Client: The target is the putative sugar epimerase YhfK from Pseudomonadota: MKILVAGANGAIGQILVDKLIERGYEVAGMVRKESQQDALRKAGAEAVLADLTDKESLAKAVEQRDAVVFVAGSKGKALESVDRDGAIHLCDTAKNADVPRFILLSSIFAGRPEQGPENLQPYLKAKLAADVHMQKSGLDYTILRPGALKDTAETGAIRIDDSFEDTDAEISRADVAEVIAASLSEPKTIGAVFEFIAGDTPIDEALARLG

The starting design is a 94-residue minibinder: NNDDYVEYDEGGENGRLNRIRDELQYILHELNRQHRRLKRLIRELRRIGSRASAALIAALRAAIAVIQRAQAIVSALIDLVTAATGDEFYYWYP

Computed backbone of the complex, before any changes:
Amino acid sequence: MKILVAGANGAIGQILVDKLIERGYEVAGMVRKESQQDALRKAGAEAVLADLTDKESLAKAVEQRDAVVFVAGSKGKALESVDRDGAIHLCDTAKNADVPRFILLSSIFAGRPEQGPENLQPYLKAKLAADVHMQKSGLDYTILRPGALKDTAETGAIRIDDSFEDTDAEISRADVAEVIAASLSEPKTIGAVFEFIAGDTPIDEALARLG
Amino acid sequence: NNDDYVEYDEGGENGRLNRIRDELQYILHELNRQHRRLKRLIRELRRIGSRASAALIAALRAAIAVIQRAQAIVSALIDLVTAATGDEFYYWYP
């Protein structure tokens, strides 16, 4: 399977690229700058020059892929052009290229932005707009809404819910990457939208219980 | 530096701290990679199953313990830098 990763240079993206290669996938990482290409190639991935803010640059990136994964972000600096419109552009490009499998990294509270922290609500609304667009796309999507992200060691275990009340809802970035990688081989995640945090259920078992 | 769509204010203290955090994340990523490589070597040695393999596995587990300590220290440094910037949103961005 040939996987395109948007956000391959990000914190989750770097972990995800390694996990996908270890699982035997053919991985291409999207980067915006030529200087970022060598790091991906050293990791064992193809490097593709494309820019999420330039919709026309995306067509070649998605060609002949089996799945697309969106883990890109702007750290609040370009919420509309990158976090929202970048995901929408890539979704539309994948649809037009007949690449049906799409994993979209969203966020806890994206389905209910007014219940999230007030100062994060612009970010959550950008994620919601992308989530809604993906749900209407007709693609075989999975929308992942992880809790607050930590740089702690992976555990391999999560808890899934429709919505969490808990403000202590955290998960390691490595476990999010594992959920993404495991979703590619779990049919129960197709058409799923769910929140998840650190928990006690092995990731493969948690995903197999969806539906 | 390492993020696709992020530019930091080069002249501000927070801009400098954000670049340091990016470097710490890169270091953590490399430590995670070496941890996985050592775990693969242990799996290969278990398939061999000789007495020499057992001694090598013990040594590799000791190396993993050192890497785990480094991982914990780098993770704690990232949290300290994040606190210094006041960027409580760091934990929400991928």
């Amino acid at each position: 399977m040939k996987i395109l990763v948007a956000g391959a240079n990000g914190a989750i993206g770097q972990i995800l690229v390694d996990k996908l290669i270890e699982r035997g996938y053919e991985v291409a990482g999207m980067v915006r700058k030529e200087s970022q290409q060598d790091a991906l190639r050293k990791a064992g991935a193809e490097a593709v020059l494309a820019d999420l803010t330039d919709k026309e640059s995306l067509a070649k990136a998605v060609e002949q892929r089996d799945a697309v994964v969106f883990v890109a972000g702007s750290k609040g600096k370009a919420l509309e052009s990158v976090d929202r419109d970048g995901a929408i552009h890539l979704c539309d490009t994948a649809k037009n290229a007949d690449v049906p499998r799409f994993i979209l990294l969203s966020s806890i509270f994206a389905g209910r932005p007014e219940q999230g922290p007030e100062n994060l609500q612009p970010y959550l609304k950008a994620k919601l707009a992308a989530d809604v667009h993906m749900q209407k796309s007709g693609l075989d999507y999975t929308i992942l809404r992880p809790g607050a992200l930590k740089d702690t060691a992976e555990t391999g275990a999560i808890r899934i819910d429709d919505s969490f009340e808990d403000t202590d809802a955290e998960i390691s970035r490595a476990d999010v990457a594992e959920v993404i990688a495991a979703s590619l081989s779990e049919p129960k995640t197709i058409g799923a939208v769910f929140e998840f945090i650190a928990g006690d259920t092995p990731i493969d078992e948690a995903l197999a219980r969806l539906g | 530096n390492n993020d696709d769509y992020v530019e930091y204010d080069e002249g501000g203290e927070n801009g400098r701290l954000n670049r340091i955090r990016d470097e710490l994340q890169y270091i953590l990523h490399e430590l995670n990679r070496q941890h996985r490589r050592l775990k693969r070597l242990i799996r290969e040695l278990r398939r061999i199953g000789s007495r020499a393999s057992a001694a090598l596995i013990a040594a590799l587990r000791a190396a993993i313990a050192v890497i785990q300590r480094a991982q914990a220290i780098v993770s704690a440094l990232i949290d300290l830098v994040t606190a210094a910037t006041g960027d409580e949103f760091y934990y929400w961005y991928p």

Where does it sit?

Consultant: All structures and binding outcomes here come from computation rather than experiment. The binder's N-terminal loop lies against target Arg32, Leu52 and Val82. Its first helix faces target Asp18 and Glu22, and its second meets target Lys150 and Asp151. Its aromatic-rich tail, Phe89 to Pro94, settles among target Leu120, Tyr123, Leu149 and Arg173. Each mutant is built on and compared with the reference, the best design so far.

Client: What does p.Asp4Tyr + p.Tyr91Val + p.Tyr93Asn do?

Consultant: It comes out behind in the prediction. Tyr4 gains packing against target Arg32, Leu52 and Val82, but Val91 gives up packing on target Leu149 and Lys150, and Asn93 leaves target Tyr123. Losing the tail's rings may outweigh the gain.

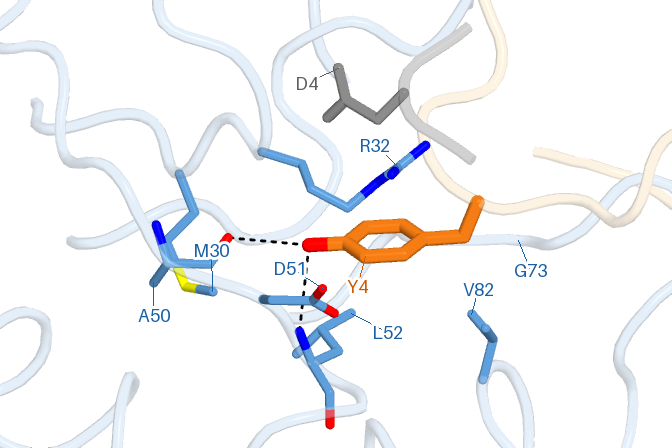
p.Asp4Tyr near target Arg32, Leu52 and Val82 (blue), with the old side chain gray, the new one orange and the old binder laid onto the new pose. Dashes in these pictures mark polar contacts in a single prediction; the description keeps to bonds found in a majority of the models.

Client: And p.Glu7Asp + p.Tyr8Asn + p.Gln25Asp?

Consultant: This is predicted to destabilize the complex greatly. Binder positions 7 and 8 have little contact before or after. Asp25 puts a negative charge beside target Asp151, so repulsion is a plausible cause.

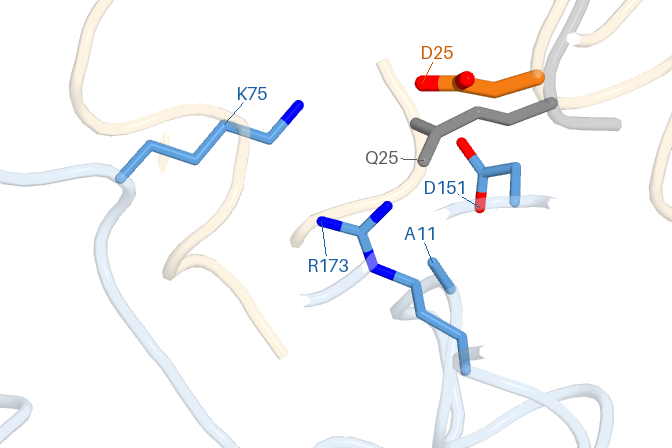
p.Gln25Asp near target Lys75, Asp151 and Arg173.

Client: How about p.Trp92Met + p.Pro94Thr?

Consultant: It is a far poorer predicted binder. Met92 loses tryptophan's hydrophobic contacts with target Ile108, Phe109, Pro117 and Leu120. Thr94 loses proline's backbone hydrogen bond to target Ile12 and packing against target Leu105, and the binder shifts position.

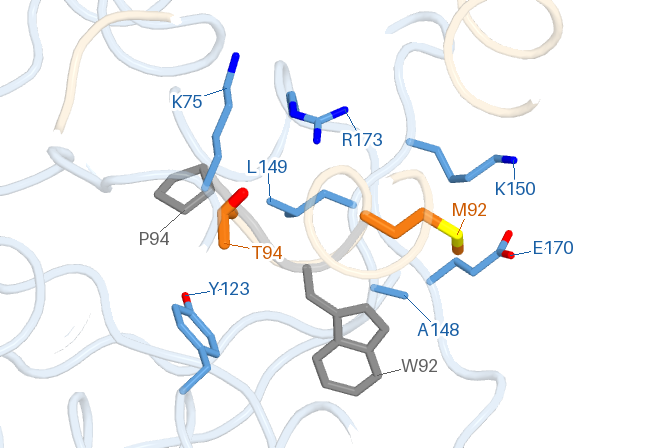
p.Trp92Met + p.Pro94Thr with target Lys75, Tyr123, Ala148 and Leu149.

Client: What happens with p.Tyr5Phe + p.Val6Trp + p.Tyr91Glu?

Consultant: It is predicted to be strongly deleterious. Lacking the hydroxyl, Phe5 loses the hydrogen bonds to target Asp51 and the Leu52 backbone, along with some packing. That probably matters more than Trp6 reaching target Val82 or Glu91 pairing with target Lys150.

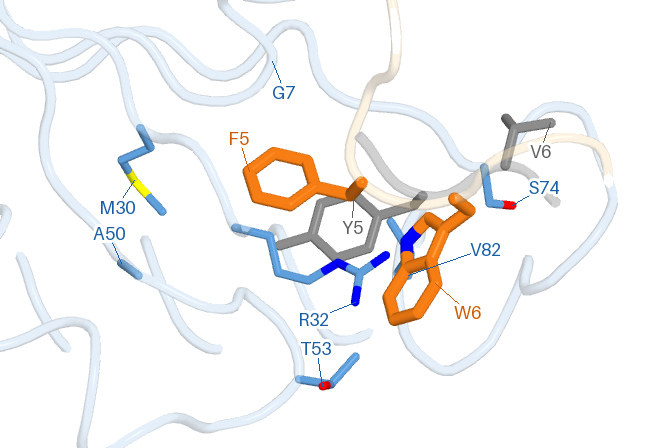
p.Tyr5Phe + p.Val6Trp beside target Arg32, Ser74 and Val82.

Client: And p.Phe89Asp + p.Tyr90Arg + p.Trp92Ser?

Consultant: The prediction puts it far behind. Arg90 brings positive charge close to target Lys75 and Arg173, while little Ser92 retains only target Leu120 from tryptophan's packing partners. Repulsion and lost hydrophobic surface could both contribute, despite Asp89 hydrogen-bonding to target Asn119.

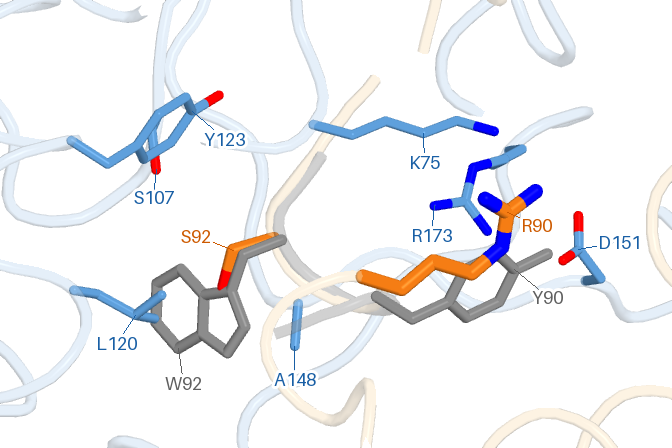
p.Tyr90Arg + p.Trp92Ser among target Lys75, Leu120 and Arg173.

Client: What of p.Arg33Lys + p.Phe89Pro + p.Trp92Met?

Consultant: This mutant is predicted to destabilize the complex. Binder Lys33 preserves the salt bridge to target Asp18. However, Pro89 lets go of target Asn119 and Leu120, and Met92 trades tryptophan's broad contact for target Leu120 and Tyr123, suggesting that the cost lies in the tail.

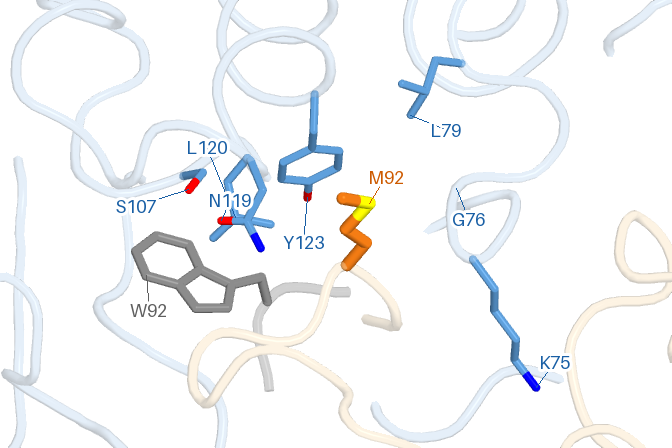
p.Trp92Met near target Asn119, Leu120 and Tyr123.

Client: How does p.Asn2Gly + p.Tyr93Ala + p.Pro94Asp fare?

Consultant: It is a poorer predicted binder. Ala93 no longer reaches target Lys75 and Gly76. Asp94 gains a salt bridge to target Arg173 but leaves target Leu105, and the Gly2 backbone bonds to target Asn9. The polar gains apparently cannot repay the lost packing.

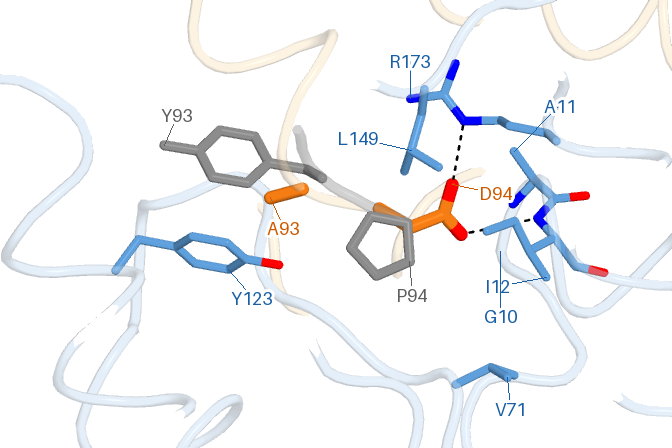
p.Tyr93Ala + p.Pro94Asp with target Ala11, Ile12, Tyr123 and Arg173.

Client: And p.Asp3Asn + p.Phe89Pro + p.Pro94Ile?

Consultant: It is predicted to be neutral, so the starting design remains the reference. Asn3 hydrogen-bonds to the target Gly73 backbone, and Pro89 touches only target Leu120. Ile94 loses the bond to target Ile12 but nestles against target Val71 and Leu105. Gains and losses may cancel.

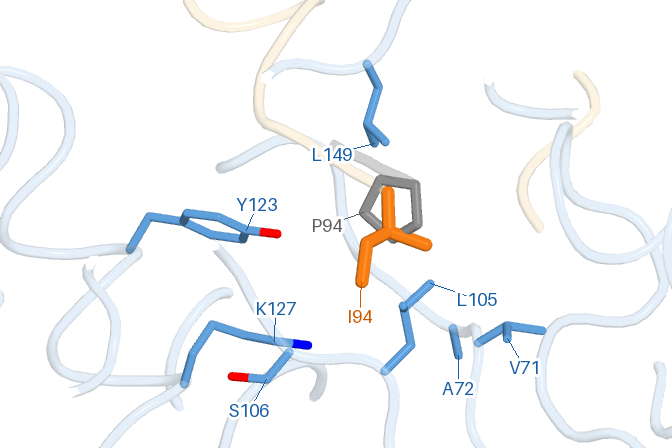
p.Pro94Ile beside target Val71 and Leu105.

Client: What about p.Asp4Gln + p.Gln25Ile + p.Asp79Leu?

Consultant: That combination is predicted to be deleterious. Leu79 forfeits the salt bridge to target Lys150, Gln4 moves from target Arg32 to Gly7, and binder Tyr5 loses its bond to target Asp51. Ile25 rests against target Asp151, seemingly without compensating.

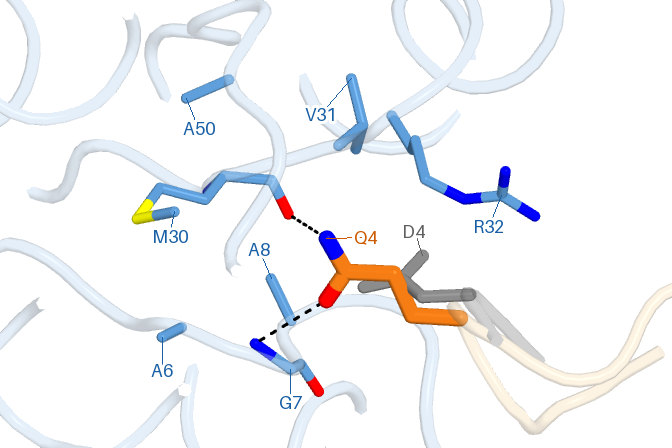
p.Asp4Gln near target Gly7 and Arg32.

Client: And p.Arg33Lys + p.Tyr90Phe + p.Trp92Phe?

Consultant: It is predicted to stabilize the complex and becomes the reference. Binder Lys33 still pairs with target Asp18. Phe90 releases target Asp151 but stays on target Arg173, while Phe92 fits against target Leu120 and Ala148. Binder Gln25 and Leu28 gain packing on target Asp151 and Thr152, respectively. Smaller aromatics may let the binder seat better, though no substitution can be credited alone.

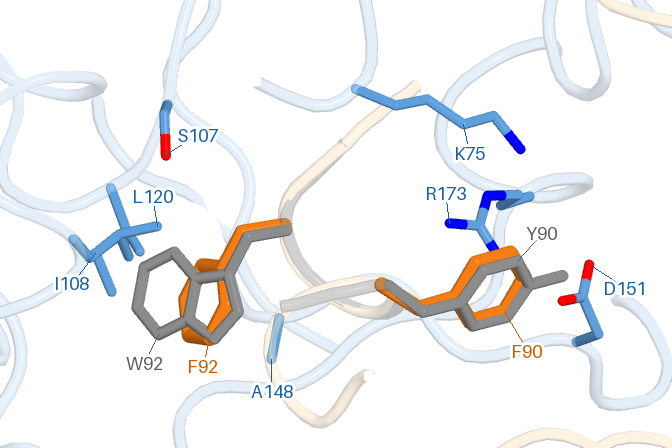
p.Tyr90Phe + p.Trp92Phe among target Leu120, Ala148, Asp151 and Arg173.

Client: What does p.Asp3Asn + p.Phe89Leu do?

Consultant: It comes out ahead in the prediction, and both substitutions join the reference. Asp3 has a salt bridge to target Lys75 in the preceding design; Asn3 instead lies along that lysine and hydrogen-bonds to the target Gly73 backbone. Leu89 keeps phenylalanine's partners, target Asn119 and Leu120. The contacts do not settle which change helps.

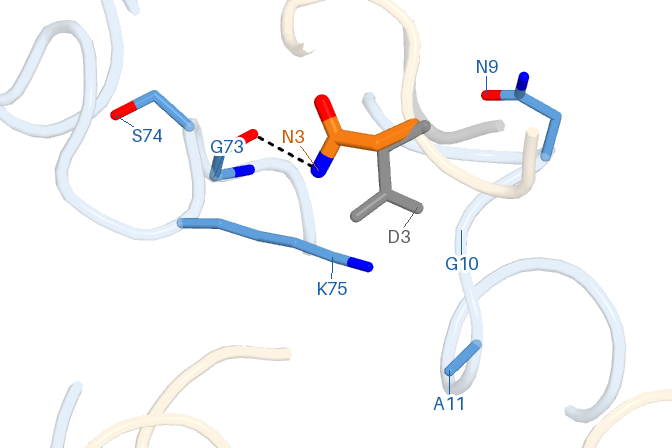
p.Asp3Asn beside target Gly73, Ser74 and Lys75.

Client: How about p.Arg36Lys + p.Arg40Ala + p.Phe92Met?

Consultant: It is a poorer predicted binder. Ala40 loses the salt bridge to target Glu22. Lys36 keeps its own but loses target Glu154, while remaining near the like-charged target Lys19. Met92 retains phenylalanine's partners, so the missing charge pairs are the more visible explanation.

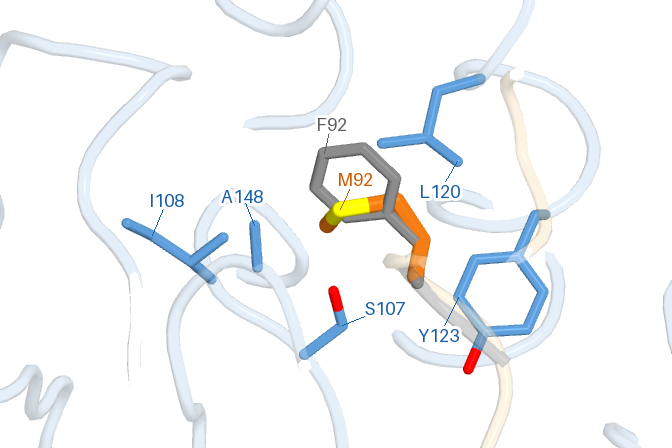
p.Phe92Met with target Leu120, Tyr123 and Ala148.

Client: And p.Asn2Tyr + p.Tyr91Gln?

Consultant: It comes out level in the prediction and is not carried forward. Tyr2 swaps a hydrogen bond to target Gln14 for a backbone bond to target Gly10. Gln91 packs against target Ala148 instead of Lys150 and keeps the backbone pairing with target Leu149, which needs no aromatic ring.

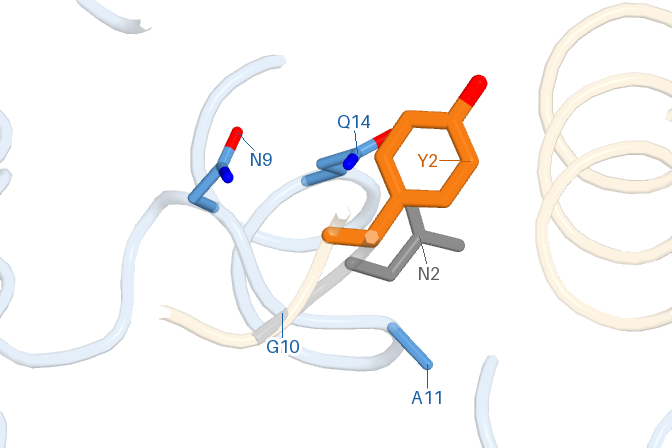
p.Asn2Tyr near target Gly10 and Gln14.

Client: What happens with p.Tyr5Trp + p.Gln25Ile?

Consultant: It is predicted to destabilize the complex severely. Trp5 spreads onto more of the target, including Met30 and Ala72, but lacks tyrosine's hydrogen bonds to target Asp51 and Leu52. Ile25 also loses the bond that Gln25 now makes to target Asp151. Extra bulk seems a poor exchange for well-placed polar groups.

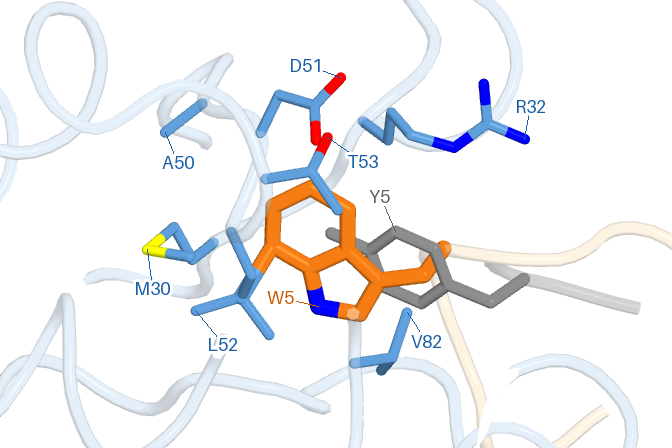
p.Tyr5Trp among target Met30, Arg32, Asp51 and Leu52.

Client: And p.Asp22Tyr + p.Asp79Trp?

Consultant: The prediction places it behind. The aspartates form salt bridges with target Lys75 and Lys150, respectively. Tyr22 bonds to target Gln14 instead, and Trp79 finds no lasting partner, so the loss of complementary charge probably hurts.

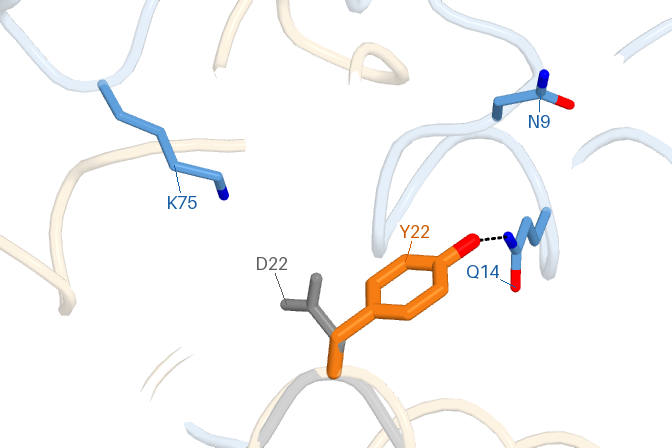
p.Asp22Tyr near target Asn9, Gln14 and Lys75.

Client: What of p.Asp4Ala + p.Phe90Tyr + p.Phe92Met?

Consultant: It is predicted to be deleterious. Ala4 loses hydrogen bonds to target Arg32 and Gln36, and neighbouring binder Asn2 and Asn3 lose theirs too. Tyr90 regains target Asp151 and Met92 keeps phenylalanine's partners, which points tentatively to a loosened N-terminal loop.

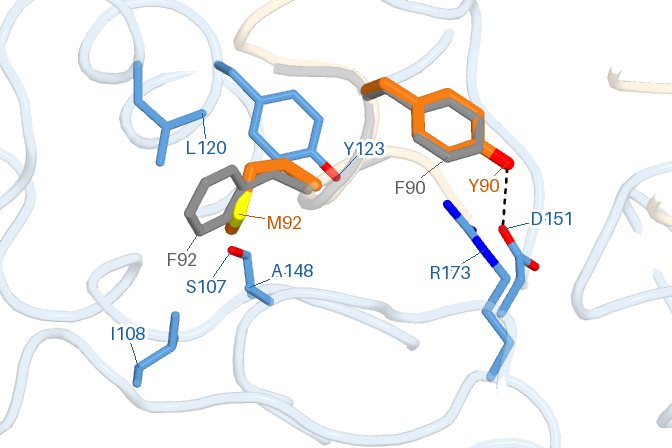
p.Phe90Tyr + p.Phe92Met with target Leu120, Tyr123, Asp151 and Arg173.

Client: How does p.Asn3Asp + p.Lys33Arg fare?

Consultant: This double reversion is predicted to be neutral, and the reference stands. Asp3 loses contact with target Gly73 and Lys75, while binder Arg33 keeps the salt bridge to target Asp18 and binder Arg36 gains one there. Either the effects offset each other, or the earlier gains owe more to the tail.

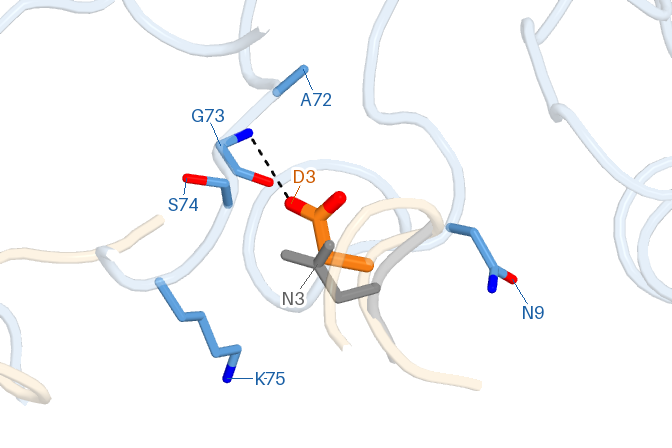
p.Asn3Asp beside target Asn9, Gly73 and Lys75.

Client: And p.Asn32Phe + p.Phe90Tyr + p.Phe92Glu?

Consultant: It comes out far behind in the prediction. Its placement is too uncertain for contacts to explain why. Asn32 only grazes the target in the reference, whereas Phe92 lies against target Leu120 and Ala148, where burying a charged glutamate could be costly.

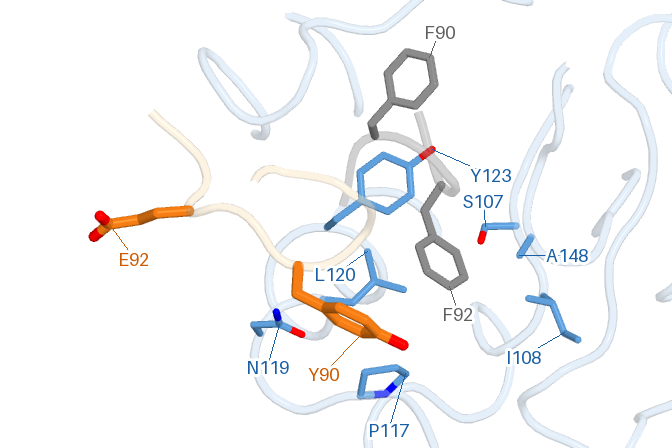
p.Phe90Tyr + p.Phe92Glu laid onto the reference's pose, near target Leu120, Tyr123 and Ala148.

Client: Which design is best overall?

Consultant: The one carrying p.Asp3Asn + p.Arg33Lys + p.Phe89Leu + p.Tyr90Phe + p.Trp92Phe. It is a far better predicted binder than the start, with a confidently modelled interface. Its sequence is: NNNDYVEYDEGGENGRLNRIRDELQYILHELNKQHRRLKRLIRELRRIGSRASAALIAALRAAIAVIQRAQAIVSALIDLVTAATGDELFYFYP

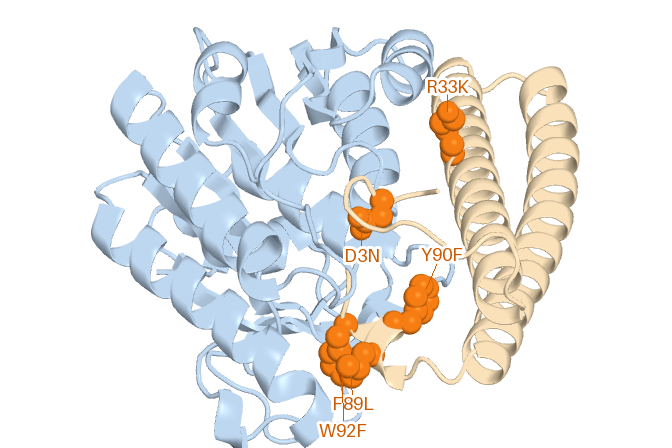
The whole final complex, with the target pale blue, the binder pale orange and side chains that differ from the start as orange spheres.

Client: So what does this target want from a binder?

Consultant: The predictions favor a hydrophobic tail, a hydrogen-bonded N-terminal loop and matching charges between them, although substitutions made in groups leave each position's role an inference.

In the tail, they favor Leu89 and Phe92 against target Leu120, Phe90 against target Arg173, and Tyr93 against target Lys75 and Tyr123. Binder position 94 appears to suit nonpolar proline or isoleucine, while position 91 pairs through its backbone and can accept glutamine.

In the loop, they favor Asp4 beside target Arg32, and Tyr5 with its hydroxyl reaching target Asp51 and Leu52. Along the helices, they favor acidic Asp22 and Asp79 opposite target lysines, basic residues at 33, 36 and 40 opposite target Asp18, Glu22 and Glu154, and neutral, polar Gln25 beside target Asp151.

They disfavor an acid at binder position 25, a positive charge at 90, small or charged side chains at 92, and trading hydrogen bonds or salt bridges for bulk. Every mutant with methionine at 92 also falls behind in the prediction, making phenylalanine the best-supported choice there.